# Swapping residues in a minibinder against Brochothrix phosphopantetheine adenylyltransferase

The surface covered on Brochothrix phosphopantetheine adenylyltransferase included a helix with exposed hydrophobic side chains, bordered by polar and charged residues. The binder was a helical miniprotein of 77 residues.

Target: MSTAVYAGSFDPLTNGHLEIVERASRLFDCVYVVIMVNQAKQTLFSLDERLNHLTQAFANDTSVIVTHSEGLAVDFARTVKADSFVRGIRNTTDYNYEWPIATMNAELAPEIETVFLMARPQHEVISSSIVKEIARYGRSVQQFVPDFVAIDVAQKFGQG

Starting binder: DHADVLRELYGDESEELAEEFGDRRDDVDDDIRDEFFANLRAVIRSGKRAFARQEVRPFARALGVIDDEAYWDRLDQ

In silico complex, binder last:
């Protein structure tokens, strides 16, 4: 059984994340979608809110396991005996960071491969950071995130 | 860059946002940058300092995230 780890903050979950997980679930028997918790960082959504968003998004995909971890992604992947990390690449800026990240992961855990999935053109520019910036200016993010996420984003910025 | 994409998606109504982002360098998502540093700390903590200097330093310099030679010199100590 092939197992992948897809890790991130998912703050918020975007349509780009959805696409990567959907494609990963076609390549692997099991996909862990893992919120990596960083206690030192402020987040838009609490851990429970992000777990809720992911659970809703993947409720109908039995190959997806939603969870969280506070350590390194590589340590989590070793714990669940994953075969691969899955990383989404939207552009050359991502790639320039993702290559050394993968190189370091391979040095720490040589048994775990890194699989890059290139974002589709329509998702190439979506990131959680851009979604938050658009929302801070009072603009709708509905085209970038799941509808239930868009509602919650609007409440964080517009209904307070 | 993000500004060009915002202009494409929102047209004229995003002009103020496009100008705001146009003054920034292309930023990677905070998650990706944080993971780069977390992995680098783990590599160093595991005793793989030569690997960090040989395989990671060129990327860090190209990215402009750790461009201080004193940082890398301290890894030799």
């Amino acid at each position: 059984m092939s197992t992948a780890v897809y890790a991130g903050s998912f703050d918020p979950l975007t349509n780009g994340h959805l696409e990567i997980v959907e494609r990963a679930s076609r390549l692997f028997d099991c996909v862990y979608v893992v919120i990596m918790v960083n206690q030192a960082k402020q987040t838009l959504f609490s851990l429970d809110e992000r777990l809720n968003h992911l659970t809703q998004a993947f409720a109908n995909d039995t190959s997806v396991i939603v969870t969280h971890s506070e350590g390194l992604a590589v340590d989590f992947a070793r714990t669940v005996k994953a075969d691969s990390f899955v990383r989404g690449i939207r552009n050359t800026t991502d790639y320039n960071y993702e290559w050394p990240i993968a190189t370091m992961n391979a040095e720490l855990a040589p048994e775990i491969e890194t699989v890059f999935l290139m974002a589709r053109p329509q998702h190439e520019v979506i990131s959680s950071s851009i979604v938050k910036e658009i929302a801070r200016y009072g603009r709708s993010v509905q085209q970038f995130v799941p509808d239930f996420v868009a509602i919650d984003v609007a409440q964080k910025f517009g209904q307070g | 860059d993000h500004a060009d994409v915002l202009r494409e998606l929102y047209g004229d109504e995003s002009e103020e946002l496009a100008e705001e982002f146009g003054d920034r360098r292309d930023d990677v998502d905070d998650d990706i940058r944080d993971e780069f540093f977390a992995n680098l700390r783990a590599v160093i903590r595991s005793g793989k300092r030569a690997f960090a200097r040989q395989e990671v330093r060129p990327f860090a310099r190209a990215l402009g995230v750790i461009d201080d030679e004193a940082y890398w010199d301290r890894l030799d100590q």

All structures and outcomes here came from comparing computed models, and none was measured.

Initially, the binder's third and fourth helices lay along target residues Asn96 to Leu108, while its first two helices touched residues between Val125 and Phe144. Each candidate carried two binder swaps and was compared with the template, meaning the best design at that point.

## Candidate 1: D29Q and F36M

Predicted engagement of the target by the D29Q/F36M variant waned sharply. Binder Asp29 had touched target Ser127, and binder Phe36 had rested against target Tyr97, Pro100, Ile101 and Met104. The variant could not be placed reliably, so its contacts offered no explanation, and the template stayed.

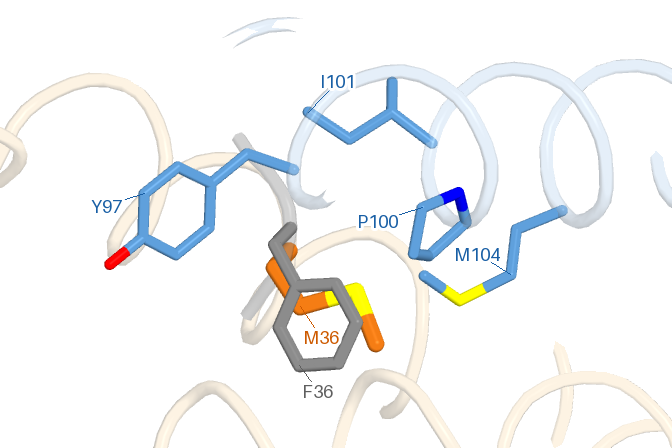
F36M with target Tyr97, Pro100, Ile101 and Met104, showing the old side chain in gray, the new in orange and target residues in blue. The close-ups each come from a single predicted structure, whose polar contacts are dashed; some don't hold up in repeat predictions, and the text doesn't count them.

## Candidate 2: H2Y and E55Q

Introducing H2Y and E55Q was predicted to raise binding greatly. Binder Gln55, in the fourth helix, met target Thr103 and Met104, where glutamate had made no lasting contact. Binder Tyr2 lost histidine's contact with target Ile130. The pose shifted, releasing the first helix and pairing binder Asp29 with target Arg90.

A neutral amide may be easier to bury than a carboxylate, though neither swap was tested alone. Both entered the template.

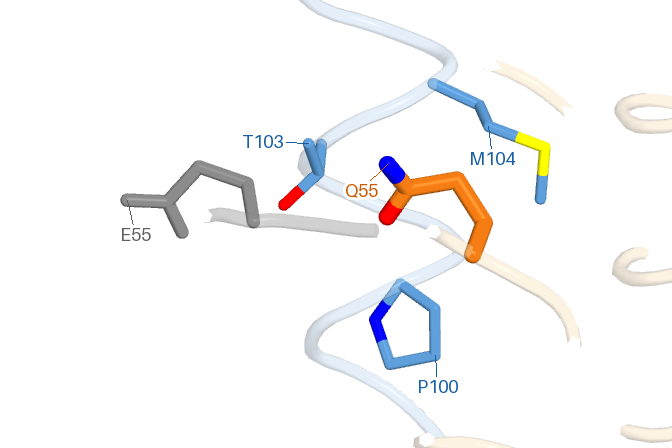
E55Q with target Pro100, Thr103 and Met104, the old binder overlaid on the new pose.

## Candidate 3: V28I and N39W

The V28I/N39W variant was one to drop, with far worse predicted binding. Binder loop residue 28 still touched target Tyr97. In the third helix, Asn39 had hydrogen-bonded to the target's Asn105 and Ile101 backbone. Tryptophan reached further, to target Leu72, Val74 and Phe85, but lost those bonds, probably a poor trade.

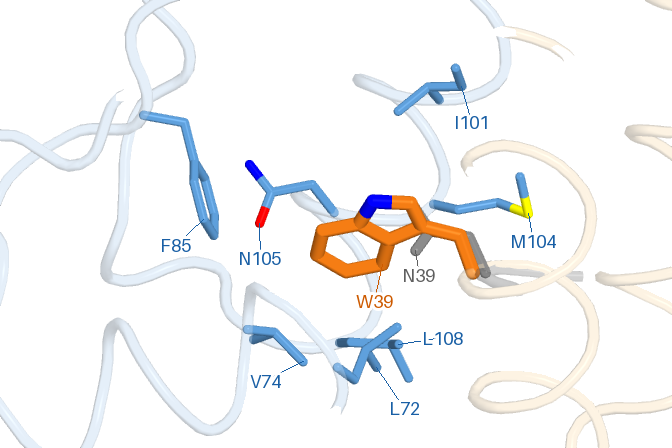
N39W with target Leu72, Val74, Phe85, Ile101, Met104, Asn105 and Leu108.

## Candidate 4: V28A and E35D

The computed affinity of V28A/E35D came out behind the template's. Binder Ala28 no longer reached target Tyr97, and binder Asp35 lost glutamate's salt bridge to target Arg87 and only grazed Ile101. Either shortening could have been responsible, and neither was kept.

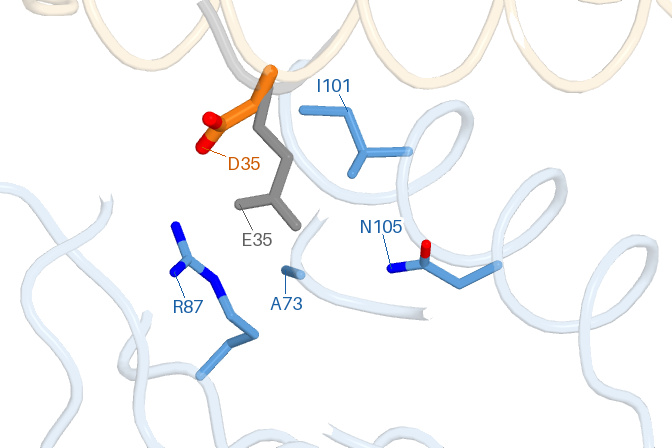
E35D with target Ala73, Arg87, Ile101 and Asn105.

## Candidate 5: V28I and P58Q

What V28I and P58Q did, basically, was leave predicted binding as it was. Binder Ile28 stayed on target Tyr97, while binder Gln58 lay against target Trp99 and Pro100, where proline had only brushed Trp99. The template stayed, but this tolerance of V28I pointed to N39W as candidate 3's problem.

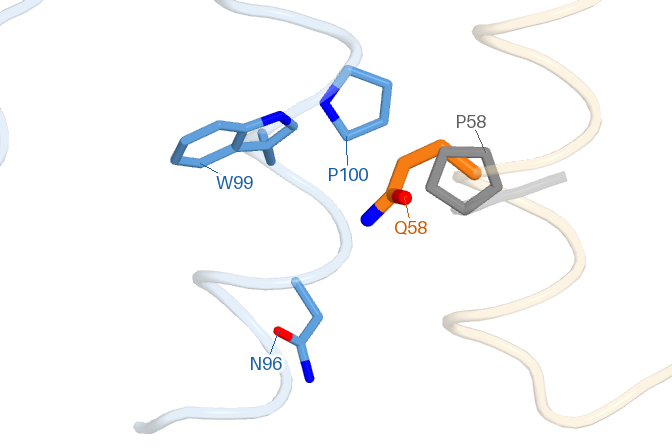
P58Q with target Asn96, Trp99 and Pro100.

## Candidate 6: R33W and P58A

The expected effect of R33W and P58A was stronger binding. Binder position 33 had no stable target contact before or after, while binder Ala58 settled against target Pro100. Replacing proline may have relaxed the fourth helix, although an indirect contribution from tryptophan remained possible. Both swaps joined the template.

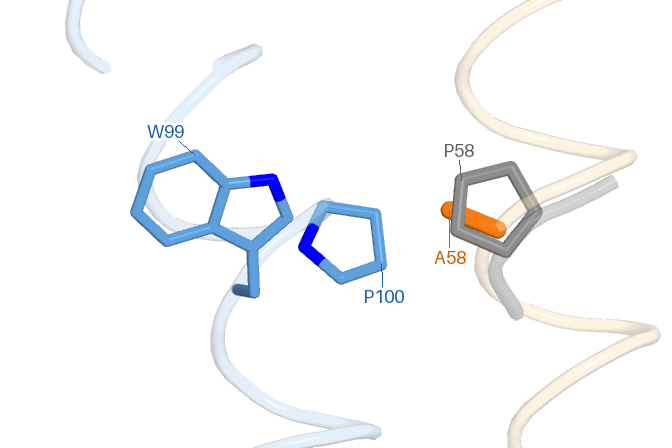
P58A with target Trp99 and Pro100.

## Candidate 7: D31P and F36Q

Modelled engagement fell steeply with D31P and F36Q. Binder Pro31 could not reproduce aspartate's hydrogen bonds to target Ser9. Binder Gln36 kept target Ile101 but lost Pro100 and Met104, and the pose moved. Giving up a polar anchor and hydrophobic packing together probably explained the fall, and both swaps were discarded.

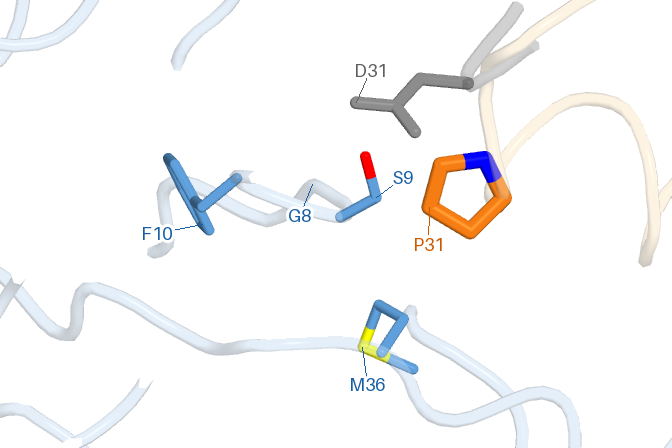
D31P with target Gly8, Ser9, Phe10 and Met36.

## Candidate 8: N39W and K48D

Introducing N39W and K48D was predicted to lower binding greatly. Binder Trp39 again sacrificed asparagine's hydrogen bonds. In a binder loop, Asp48 put a negative charge beside target Glu107, where lysine had formed a salt bridge. Both changes plausibly hurt, and neither was retained.

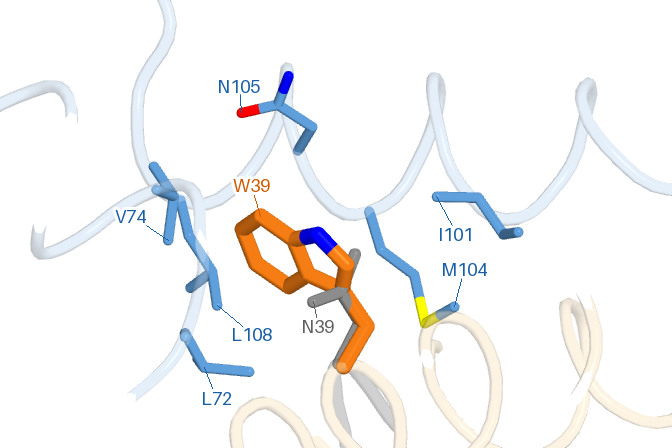
N39W with target Leu72, Val74, Ile101, Met104, Asn105 and Leu108.

## Candidate 9: V5I and D30E

The V5I/D30E variant brought no predicted gain or loss. Binder position 5 remained off the target, and binder Glu30 preserved aspartate's salt bridge to target Lys41. Either acid seemed able to reach that flexible lysine. The template was unchanged.

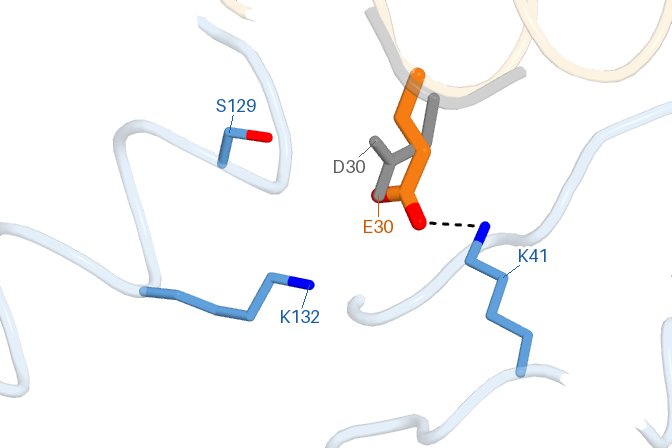
D30E with target Lys41, Ser129 and Lys132.

## Candidate 10: F36S and A62L

Set against the template, F36S/A62L came out behind in predicted affinity. Binder Ser36 lost target Pro100 and scarcely reached Ile101 and Met104. Binder Leu62 touched target Asn96 and Tyr97, just as alanine had. The missing phenyl ring seemed the likelier cause, and the pair was dropped.

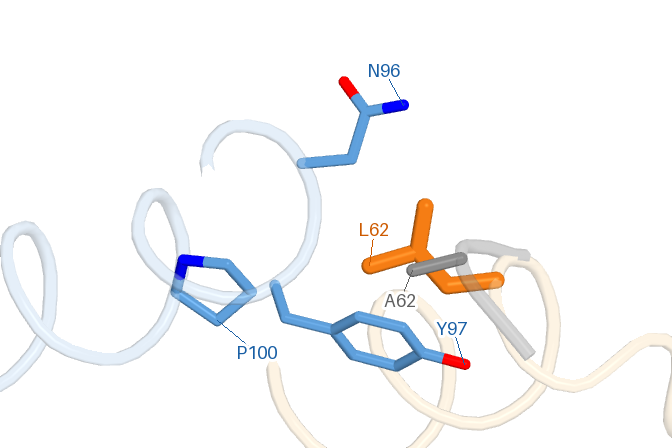
A62L with target Asn96, Tyr97 and Pro100.

## Candidate 11: D30E and Q55M

D30E and Q55M essentially left modelled binding where it was. Binder Glu30 paired with target Lys132 as well as Lys41, and binder Met55 added target Trp99 and Pro100 to glutamine's contacts. The wider footprint brought no clear benefit, so the template stood.

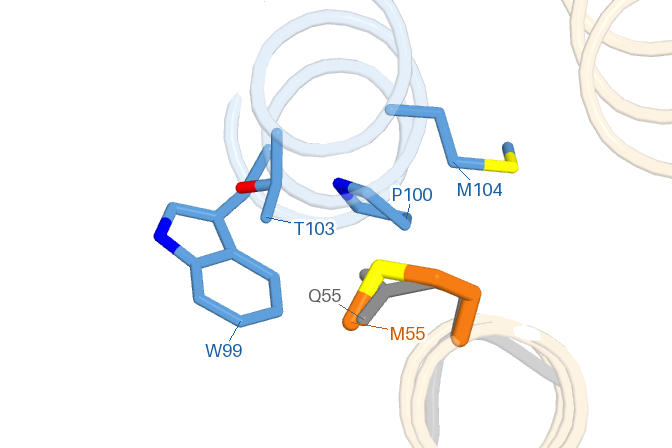
Q55M with target Trp99, Pro100, Thr103 and Met104.

## Candidate 12: A42F and F51Y

The expected effect of A42F and F51Y was weaker binding. Binder Phe42 gained target Leu72, and binder Tyr51 hydrogen-bonded to the target's Thr103 backbone. However, binder Asn39 lost its bond to the target's Ile101 backbone. Added bulk may have displaced that anchor, and neither swap was kept.

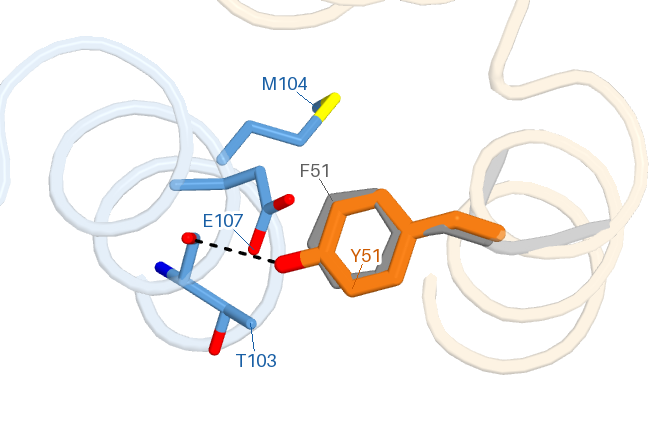
F51Y with target Thr103, Met104 and Glu107.

## Candidate 13: E15A and S46R

Predicted engagement persisted about unchanged with E15A and S46R. Binder position 15, in the second helix, stayed off the target. Unlike serine, binder Arg46 reached target Leu108 and bonded to its backbone, perhaps too near the solvent to matter. The template stayed.

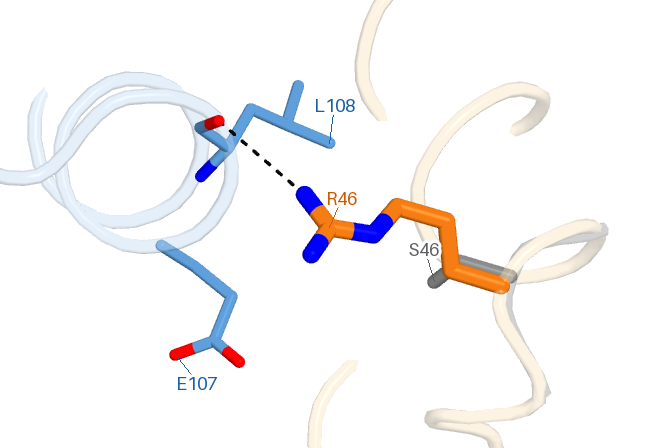
S46R with target Glu107 and Leu108.

## Candidate 14: E15D and A58Q

Introducing E15D and A58Q left predicted binding intact. Binder Asp15 remained outside the interface, and binder Gln58 touched target Pro100 as alanine had. Position 58 apparently had room for a longer side chain without rewarding it, and neither swap was adopted.

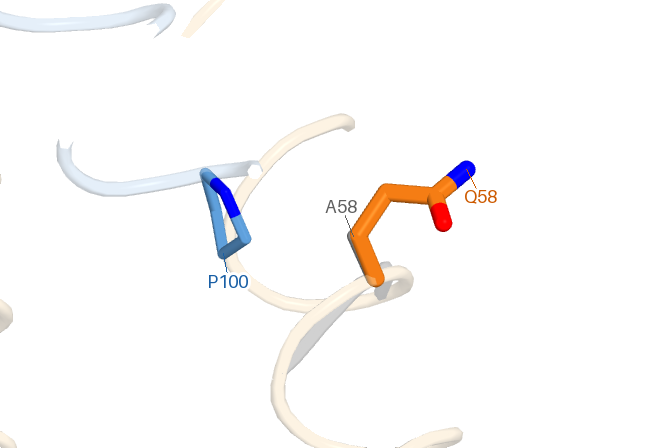
A58Q with target Pro100.

## Candidate 15: D29R and A42I

The D29R/A42I variant was a drop, predicted to bind far worse. Binder Arg29 paired with target Asp94 and Glu98 but brought positive charge near Arg87 and Arg90, replacing aspartate's salt bridge to the latter. Binder Asp31 also lost its bond to the target's Ser9 backbone. Repulsion was a plausible cause, though binder Ile42, newly touching target Leu72, may have added crowding.

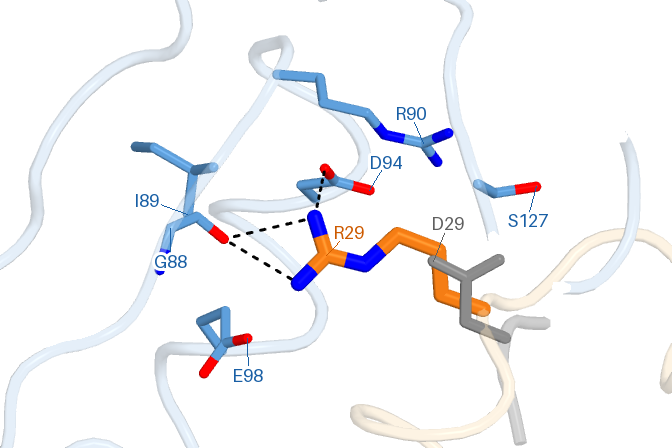
D29R with target Gly88, Ile89, Arg90, Asp94, Glu98 and Ser127.

## Candidate 16: I44V and S46R

The computed affinity of I44V/S46R came out about even with the template, which stayed. Binder position 44 made no lasting target contact in either form. Binder Arg46 again reached target Leu108, this time near the like-charged Arg78, suggesting little to gain at this edge.

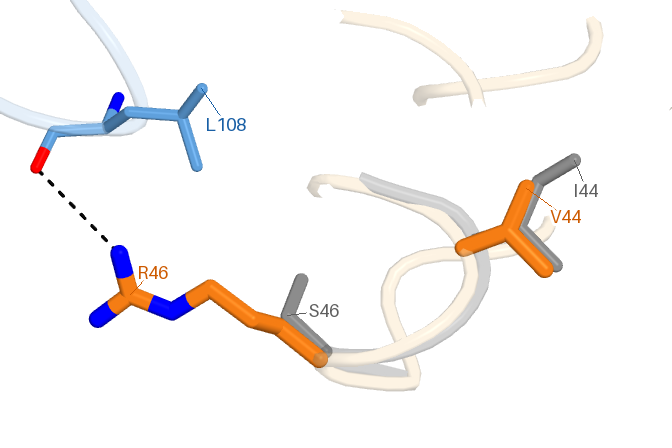
S46R and I44V with target Leu108.

## Candidate 17: Q55M and R61K

What Q55M and R61K did was leave predicted binding much the same. Binder Met55 again spread onto target Trp99 and Pro100, while binder position 61 stayed clear of the target. Methionine and glutamine, both uncharged, seemed to serve equally well, so the template stood.

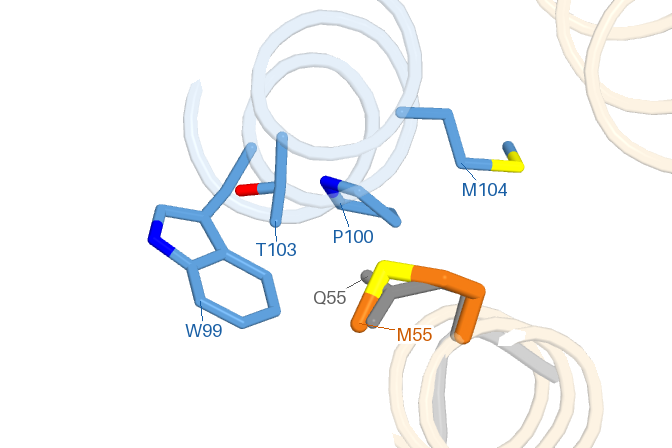
Q55M with target Trp99, Pro100, Thr103 and Met104.

## Candidate 18: I32W and F36M

With I32W and F36M, binding was expected to be neither stronger nor weaker. Binder Trp32 extended from target Tyr97 onto Asp94 and Ile101 and hydrogen-bonded to Glu98. Binder Met36 retained phenylalanine's partners. Either methionine was an adequate hydrophobic substitute or tryptophan offset its cost. Neither was carried forward.

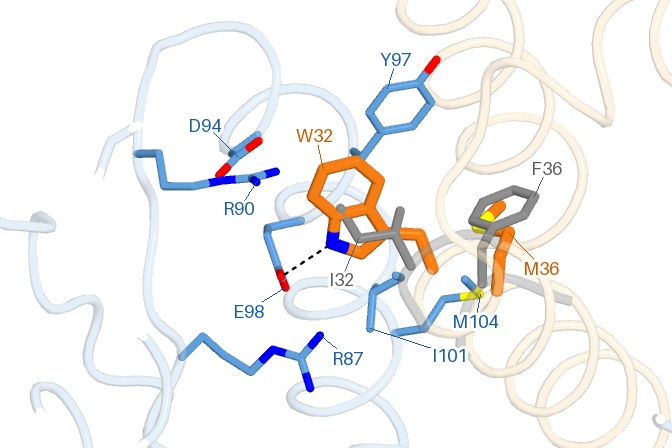
I32W and F36M with target Arg87, Arg90, Asp94, Tyr97, Glu98, Ile101 and Met104.

## Candidate 19: F36Y and F51R

Modelled engagement by the F36Y/F51R variant waned sharply. Binder Tyr36 kept phenylalanine's contacts but brought a hydroxyl to a hydrophobic patch. Binder Arg51 formed a salt bridge with target Glu107 while losing Thr103 and Met104, and the fourth helix lost its hold on target Pro100. Lost packing, the hydroxyl or both could have been responsible, and the template stayed.

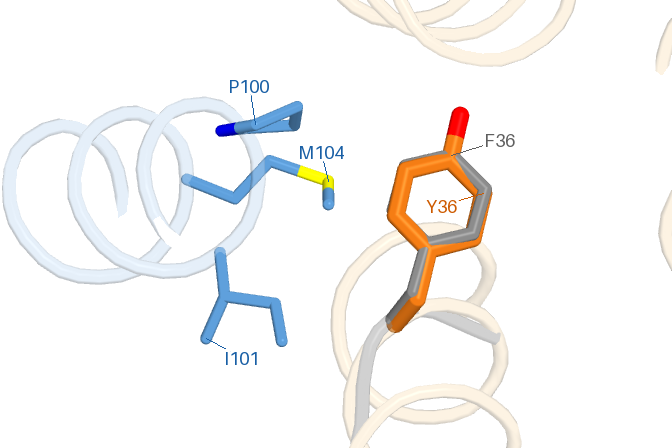
F36Y with target Pro100, Ile101 and Met104.

## The resulting design and what the target wants

The best design was candidate 6, which carried H2Y, R33W, E55Q and P58A and was predicted to bind far better than the start.

Final binder: DYADVLRELYGDESEELAEEFGDRRDDVDDDIWDEFFANLRAVIRSGKRAFARQQVRAFARALGVIDDEAYWDRLDQ

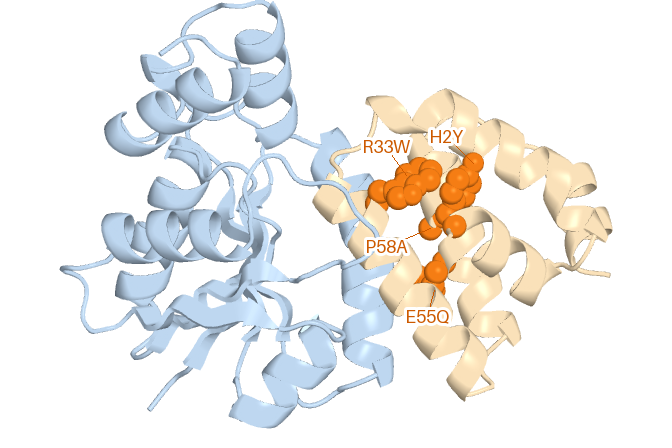
The final complex, with the target pale blue, the binder pale orange and side chains differing from the start as orange spheres.

The predictions favored an interface carried by the binder's third and fourth helices. At its center, large hydrophobic side chains, binder Phe36 and Phe51, covered target Pro100, Ile101, Thr103 and Met104. Beside them, the compact amide of binder Asn39 bonded to the target's Asn105 and Ile101 backbone. Uncharged glutamine or methionine suited binder position 55, and alanine or glutamine suited 58.

Around that center, the models favored matched polar partners: binder Asp29 with target Arg90, an acid at binder position 30 with target Lys41, binder Asp31 with target Ser9, binder Glu35 with target Arg87, and binder Lys48 with target Glu107.

They disfavored candidates with charge reversals at binder positions 29 or 48, more polar residues at 36 or 51, added bulk at 39 or 42, proline at 31 or a shorter acid at 35. Because swaps came in pairs, these assignments remained inferences. Extra contacts often left predicted binding flat, and those gained while an existing anchor was lost generally accompanied a decline.